A minibinder against an addiction module component from Imperialibacter

The binder covers a long surface of its target, an addiction module component from unclassified Imperialibacter. That surface runs from a pair of short strands, along a helix and through a loop, to a second helix and the tryptophan that ends the chain. Every structure and binding outcome here is a computational prediction, and none comes from an experiment.

Target sequence: MDLKAAKLEVMQKIMNVSTEALLEKIDKLLEEEMIVGYTAKGEPLTKKDYNLRLEKAEQQIASGDYLTQEDLEKEVENW

Starting binder, 75 residues with three helices: GSLSPKEQAEIAIEILKNFISDPNVPPEVKKVARKGVKTLEKKLKSPDVKRKGKKLARLSNNWLALAMALLRRAR

Co-folded model of the target and the binder:
């Protein structure tokens, strides 16, 4: 089945969704699996992956668990 | 899910690149972000990347957190 036919079939199934809870799950899946960028090597990045990394970094800042630029450069020097 | 050390670094690079391209991000933050991208990309391409995967992931996490802390201070 080509992509156009598969897409149409999925769209028809969504039109037949009869519960709000199921529609919310479908919406969340589409939102989270959206490709929002690619790595330098061409690997896809999802919105879920991007947001999880931002959340982790925000937790580090809130706990004071982050390094200065000098500390980071020293770590690179001792690689 | 859990991300491999390589994937953690690659996502951090993409976030830092977004800071570089965002006109609302101050130059001070963009300077740190550019240094981070250059450094992390070099380590990703090195022959020891598999052996030093955890160290690379930690470096990427800390570089992203620094850039975000500087951005937050500028507000």
């Amino acid at each position: 089945m080509d992509l156009k036919a598969a897409k149409l079939e999925v769209m028809q199934k969504i039109m037949n969704v009869s519960t709000e809870a199921l529609l919310e799950k479908i919406d969340k899946l589409l939102e989270e699996e959206m490709i929002v960028g690619y790595t330098a090597k061409g690997e896809p990045l999802t919105k879920k992956d991007y947001n999880l990394r931002l959340e982790k970094a925000e937790q580090q800042i809130a706990s004071g668990d982050y390094l200065t630029q000098e500390d980071l450069e020293k770590e690179v020097e001792n690689w | 899910g859990s991300l491999s050390p390589k994937e953690q670094a690659e996502i951090a690079i993409e976030i830092l690149k977004n800071f570089i391209s965002d006109p609302n991000v101050p130059p001070e933050v963009k300077k740190v972000a550019r240094k981070g991208v250059k450094t992390l990309e070099k380590k990703l391409k090195s022959p020891d990347v598999k052996r030093k995967g955890k160290k690379l992931a930690r470096l990427s996490n800390n570089w992203l957190a620094l850039a975000m802390a500087l951005l937050r201070r500028a507000r």

Helix 1 of the binder lies against the target's strands and its Y50, R53 and L54. Helix 3 follows the target from R53 to W79, and helix 2 adds contacts near that far end. Each candidate is made from, and compared with, the template, meaning the best design so far. The starting binder is the first template.

Would one expect candidate 1, with the substitutions N61->V and A69->R, to bind the target less well than the template?

Result: Yes, weaker binding is predicted. In the template, binder N61 hydrogen bonds to target R53, and binder A69 rests against target I61 and Y66. Valine cannot make that side-chain bond, and arginine needs much more room than alanine. Either could be responsible, but the candidate cannot be placed reliably on the target, so its contacts are unknown. Neither substitution is kept.

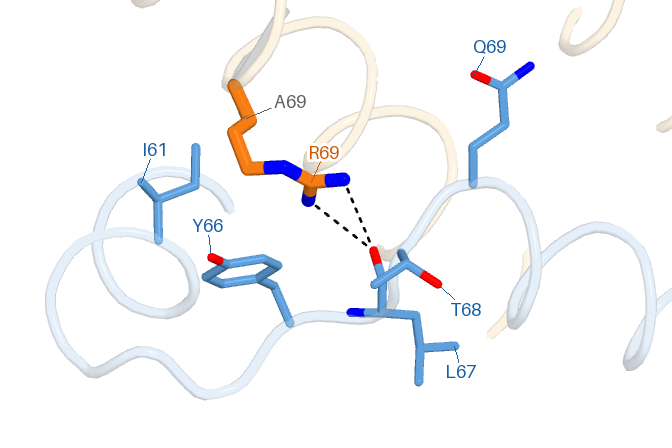
Binder A69->R near target I61, Y66 and L67, with the old side chain gray, the new one orange and target residues blue. In every panel, a dashed line is a polar contact in that particular model; the text follows the consensus of the predictions, so the two can differ.

Does A65->H, in candidate 2, improve complementarity at the modelled interface?

Result: No, predicted binding worsens greatly, and the template stays. Binder A65 sits against target Q60, whereas the histidine version has no dependable binding geometry. A bulky, polar ring is probably too much for this closely packed spot.

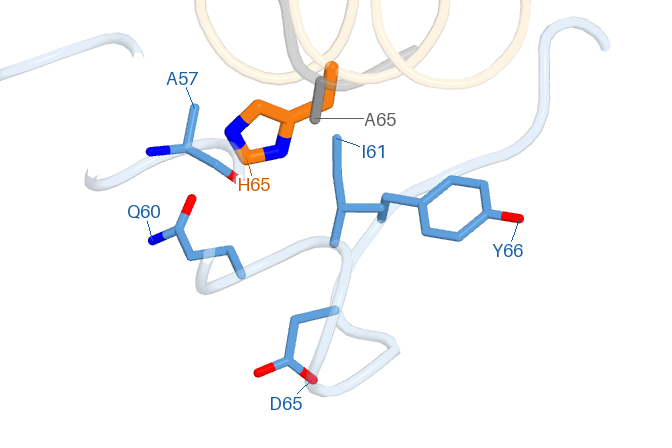
Binder A65->H among target A57, Q60, I61 and Y66.

For predicted binding, is candidate 3, with I15->W and D48->W, an upgrade or a downgrade?

Result: A large downgrade, so both are dropped. Binder I15 nestles against target Y50 and L54, while binder D48, in a loop, only grazes target W79. Crowding at position 15 is a plausible cause, but the substitutions come together and the new complex is too uncertain to separate them.

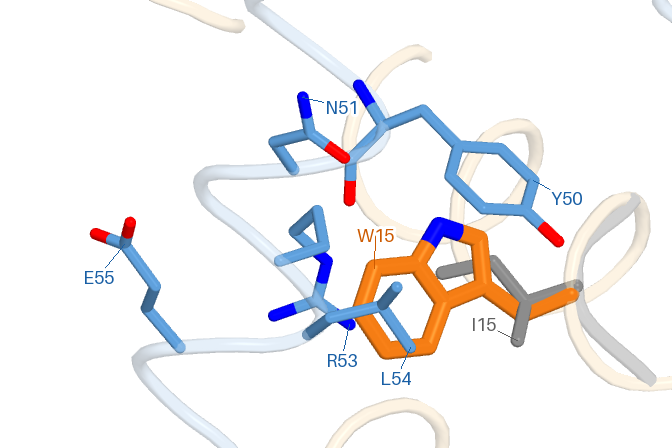
Binder I15->W near target Y50, R53 and L54, with the candidate laid onto the template's pose.

Does E10->D, in candidate 4, undermine what the template already does well?

Result: No, predicted binding keeps pace. Binder E10 touches target T39 and lies near the like charge of target E43. The shorter aspartate holds the contact and avoids that close approach, with no evident benefit. The template is unchanged.

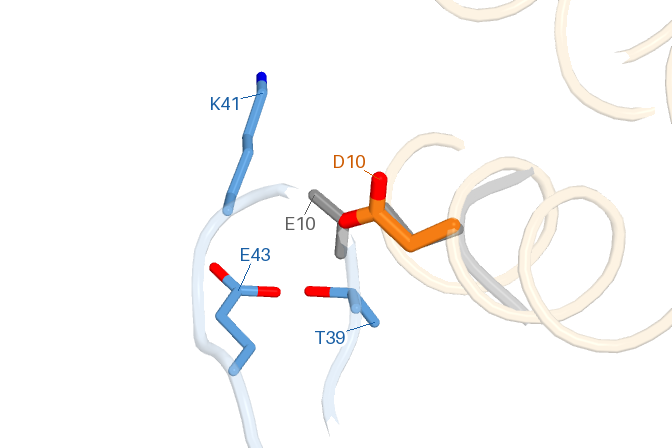
Binder E10->D beside target T39, K41 and E43.

Should candidate 5, with N61->H and M68->F, be expected to bind less well than the template?

Result: Yes, far weaker binding is expected, and neither is kept. Binder M68 fits against target L54, A57 and E58, and binder N61 bonds to target R53. Rigid rings may fit poorly along this target helix, although no trustworthy arrangement emerges to show which one matters.

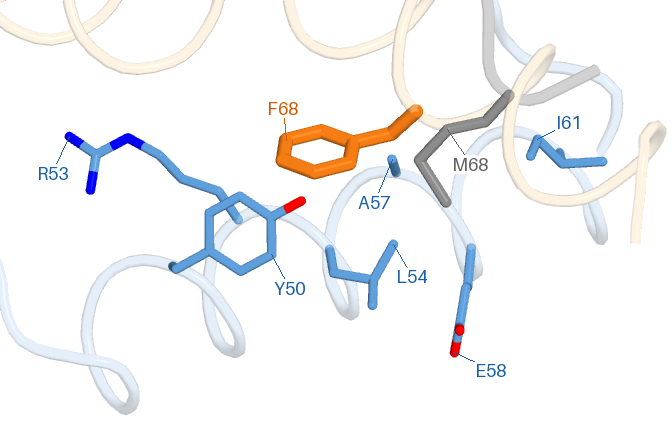
Binder M68->F facing target L54, A57, E58 and I61.

Do I11->E and A12->W, in candidate 6, make a better match to the target's surface?

Result: No, computed binding worsens, so the template stands. Binder I11 lies on target L45, D49 and R53, while binder A12 has no consistent partner. Glutamate would bring negative charge near target D49, and tryptophan could disturb the binder's own packing. Both are inferences, since the candidate's placement is unresolved.

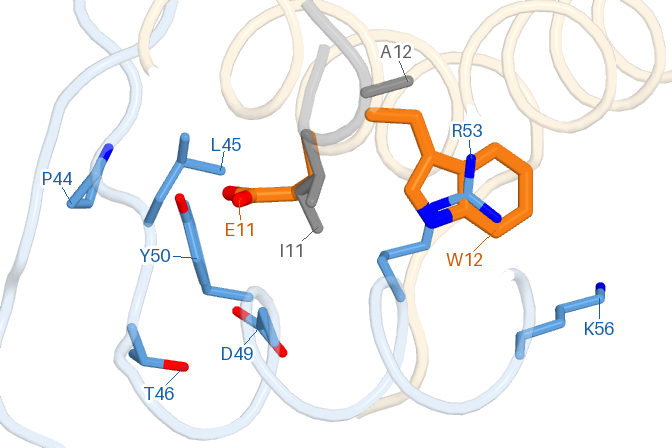
Binder I11->E and A12->W near target L45, D49 and R53, with the candidate laid onto the template's pose.

Is candidate 7, with K55->A and N62->E, an upgrade or a downgrade?

Result: A downgrade in predicted binding, and it is set aside. Binder K55 leans on target W79 and hydrogen bonds to the backbone of target N78 and W79. Binder N62 bonds to target Q60 and touches target L67 and L72. Alanine gives up lysine's reach, and glutamate puts a charge beside leucines. With no reliable model of the complex, this pair alone cannot assign the loss.

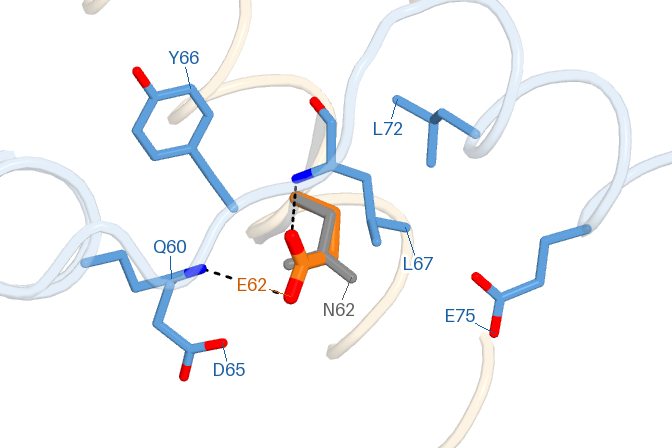
Binder N62->E near target Q60, L67 and L72.

Do E10->Y and R58->Y, in candidate 8, undercut the template's predicted hold on the target?

Result: No, modelled binding stays level. Binder Y10 touches target A40 as well as T39. Binder Y58 lies against target L67 and E75, where arginine only brushes E75. Elsewhere, binder D48 gains a hydrogen bond to target W79, while binder K55 loses its bond to that residue's backbone and binder N62 loses its bond to target Q60. The gains and losses may cancel, and the template stays.

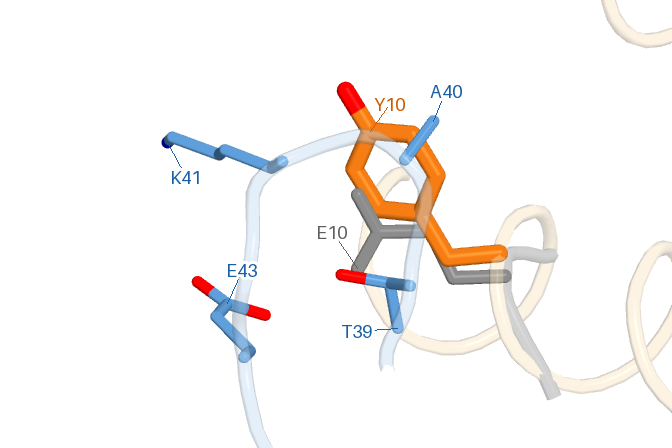
Binder E10->Y beside target T39, A40 and E43.

Is candidate 9, which carries N62->E alone, expected to bind less well than the template?

Result: Yes, weaker binding is predicted, so asparagine remains. This substitution could account for candidate 7 without K55->A. Losing the bond to target Q60 is an unlikely full explanation, because candidate 8 tolerates that. The new contacts cannot be read, but a longer, charged side chain probably suits target L67 and L72 poorly, and target E75 may repel it.

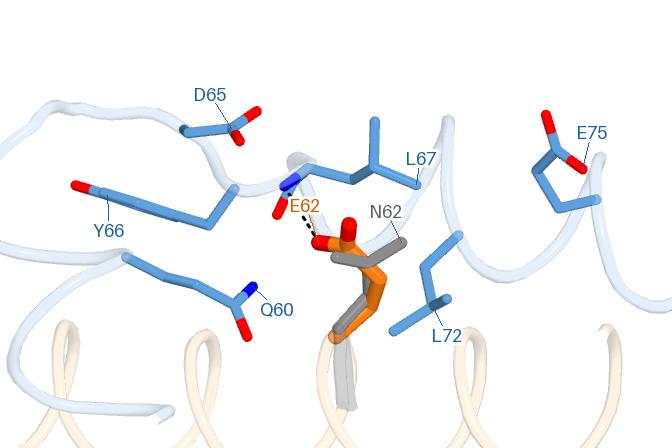
Binder N62->E with target Q60, L67, L72 and E75.

Does E41->I, in candidate 10, improve complementarity with the target?

Result: No, predicted binding is essentially unchanged. Neither glutamate nor isoleucine at this position in binder helix 2 makes lasting contact with the target, so the added hydrophobic surface apparently has nothing to cover. It is not adopted.

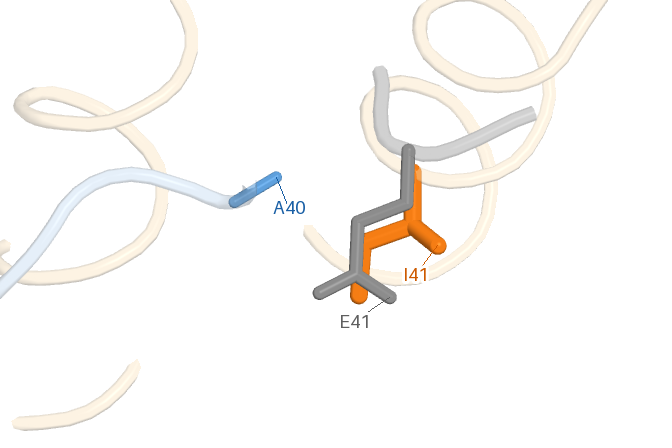
Binder E41->I, shown with target A40.

Is candidate 11, with K52->S and A69->D, a step up or a step down in computed binding?

Result: Neither; it is a sideways move, and the template stays. Binder S52 still touches and hydrogen bonds to target W79. Binder D69 keeps alanine's contact with target I61 but loses target Y66. Binder K55 trades its bonds to the target backbone for a salt bridge with target E75, which may offset the losses.

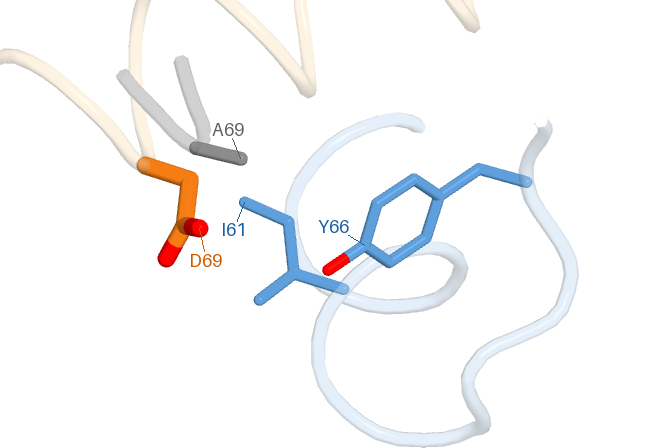
Binder A69->D beside target I61 and Y66.

Does R72->W, in candidate 12, undermine the template's interface?

Result: No, it holds even in predicted binding. Binder R72 rests on target I61. Tryptophan finds no stable contact, but binder M68 now reaches target I61, perhaps compensating. The template keeps arginine.

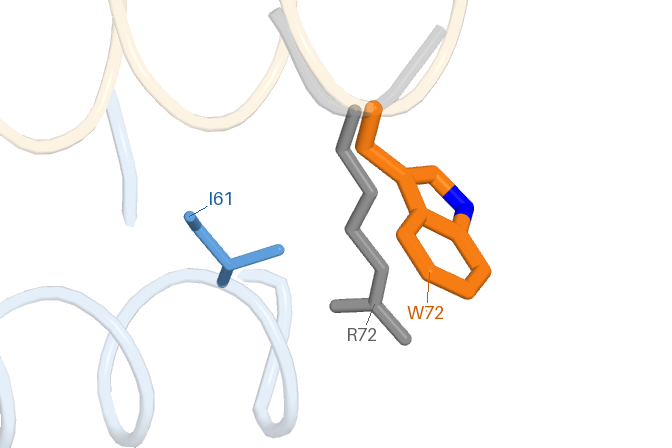
Binder R72->W near target I61.

Would one expect candidate 13, with R58->S, to bind less well than the template?

Result: No, comparable binding is expected, and the template is retained. Binder R58 hardly reaches target E75, and serine makes no persistent contact. Together with candidate 8, this suggests that position 58 contributes little.

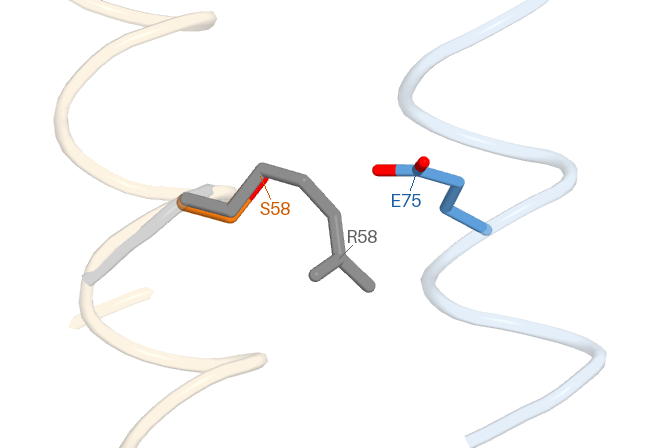
Binder R58->S near target E75.

Do I11->K and I15->L, in candidate 14, improve the fit to the target?

Result: No, predicted binding falls sharply, and both are discarded. The binder's isoleucines cover target L45, D49, Y50, R53 and L54. Lysine adds charge to this patch, close to target R53, while leucine keeps the hydrophobicity but alters the shape. No credible bound structure results, and neither substitution is tested alone.

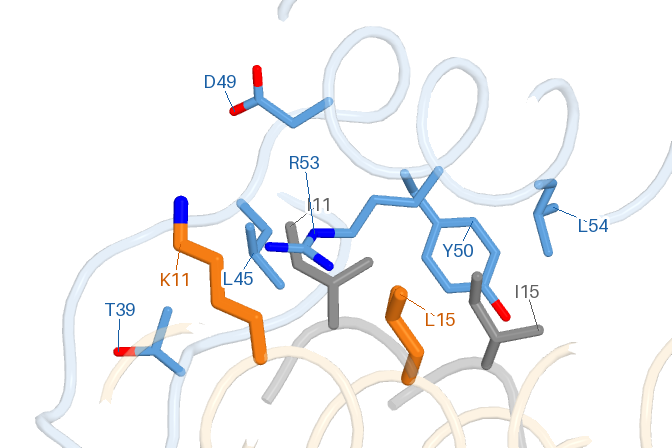
Binder I11->K and I15->L facing target L45, D49, Y50, R53 and L54.

For binding to the target, is candidate 15, with A65->V, an upgrade or a downgrade?

Result: A predicted upgrade, and it becomes the template. Where alanine touches only target Q60, binder V65 also reaches target A57 and Y66. Binder N61 shifts its hydrogen bond from target R53 to Q60, and binder N62 gives up its own bond to target Q60. Set beside candidate 2, this suggests a small hollow that a compact hydrophobic side chain fills and a histidine ring overfills.

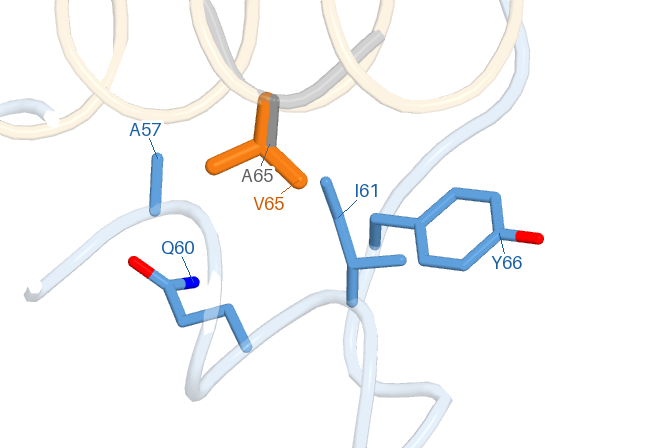
Binder A65->V among target A57, Q60, I61 and Y66.

Do N18->D and N61->Q, in candidate 16, undermine what the V65 template does well?

Result: No, they build on it. Predicted binding improves, and both are carried forward. Binder D18 touches and hydrogen bonds to target Y50, as asparagine does. The longer binder Q61 keeps the bond to target Q60, adds one to the backbone of target R53 and lies against target K56. Binder L3, I11 and L64 gain contacts with target D49, Y50 and R53, respectively, while the backbone of binder Q8 loses a bond to target R53. Glutamine's reach is a plausible explanation, but the gain belongs to the pair.

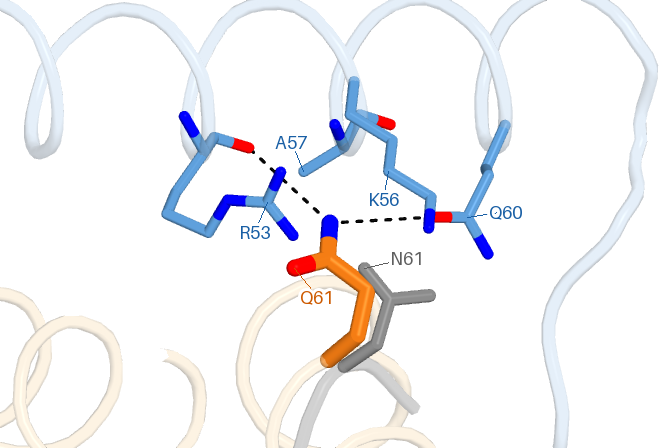
Binder N61->Q alongside target R53, K56, A57 and Q60.

The best design overall is candidate 16, which carries N18->D, N61->Q and A65->V. Its predicted binding is far better than that of the starting binder, with moderate confidence in the modelled interface.

Final sequence: GSLSPKEQAEIAIEILKDFISDPNVPPEVKKVARKGVKTLEKKLKSPDVKRKGKKLARLSQNWLVLAMALLRRAR

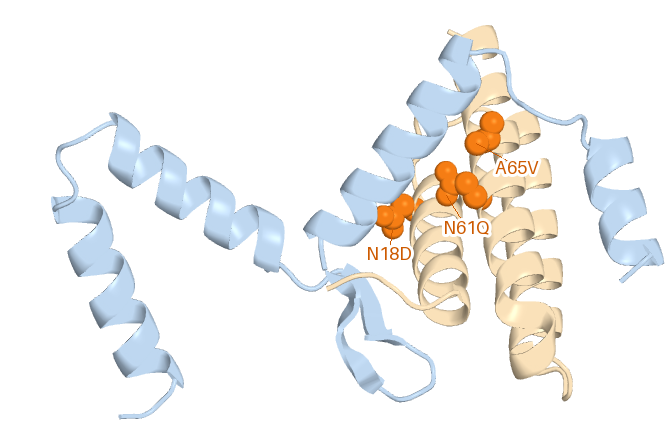
The whole final complex, with the target pale blue, the binder pale orange and the side chains that differ from the start as orange spheres.

Against this target, the predictions favor closely fitted hydrophobic side chains bordered by hydrogen bonds. On binder helix 1, they favor isoleucine at 11 and 15, covering target L45, Y50 and L54, with a hydrogen-bonding partner for target Y50 at 18. On helix 3, the clearest preference is for valine at 65. Glutamine at 61 is favored in company with aspartate at 18, and neutral asparagine is preferred to glutamate at 62. The best design also retains flexible M68 against the target helix, W63 and L66 on target L72, and K52, K55, L56 and L59 around target W79, though none of these is tested singly.

The predictions argue against histidine at binder position 65 and glutamate at 62. On the less direct evidence of paired substitutions, they also discourage charge at 11, reshaping 15, rings at 61 and 68, and valine at 61 combined with arginine at 69. The substitutions tried at binder positions 10, 41, 52, 58 and 72 leave predicted binding about the same, so the fit around positions 61 to 65 appears to deserve attention first.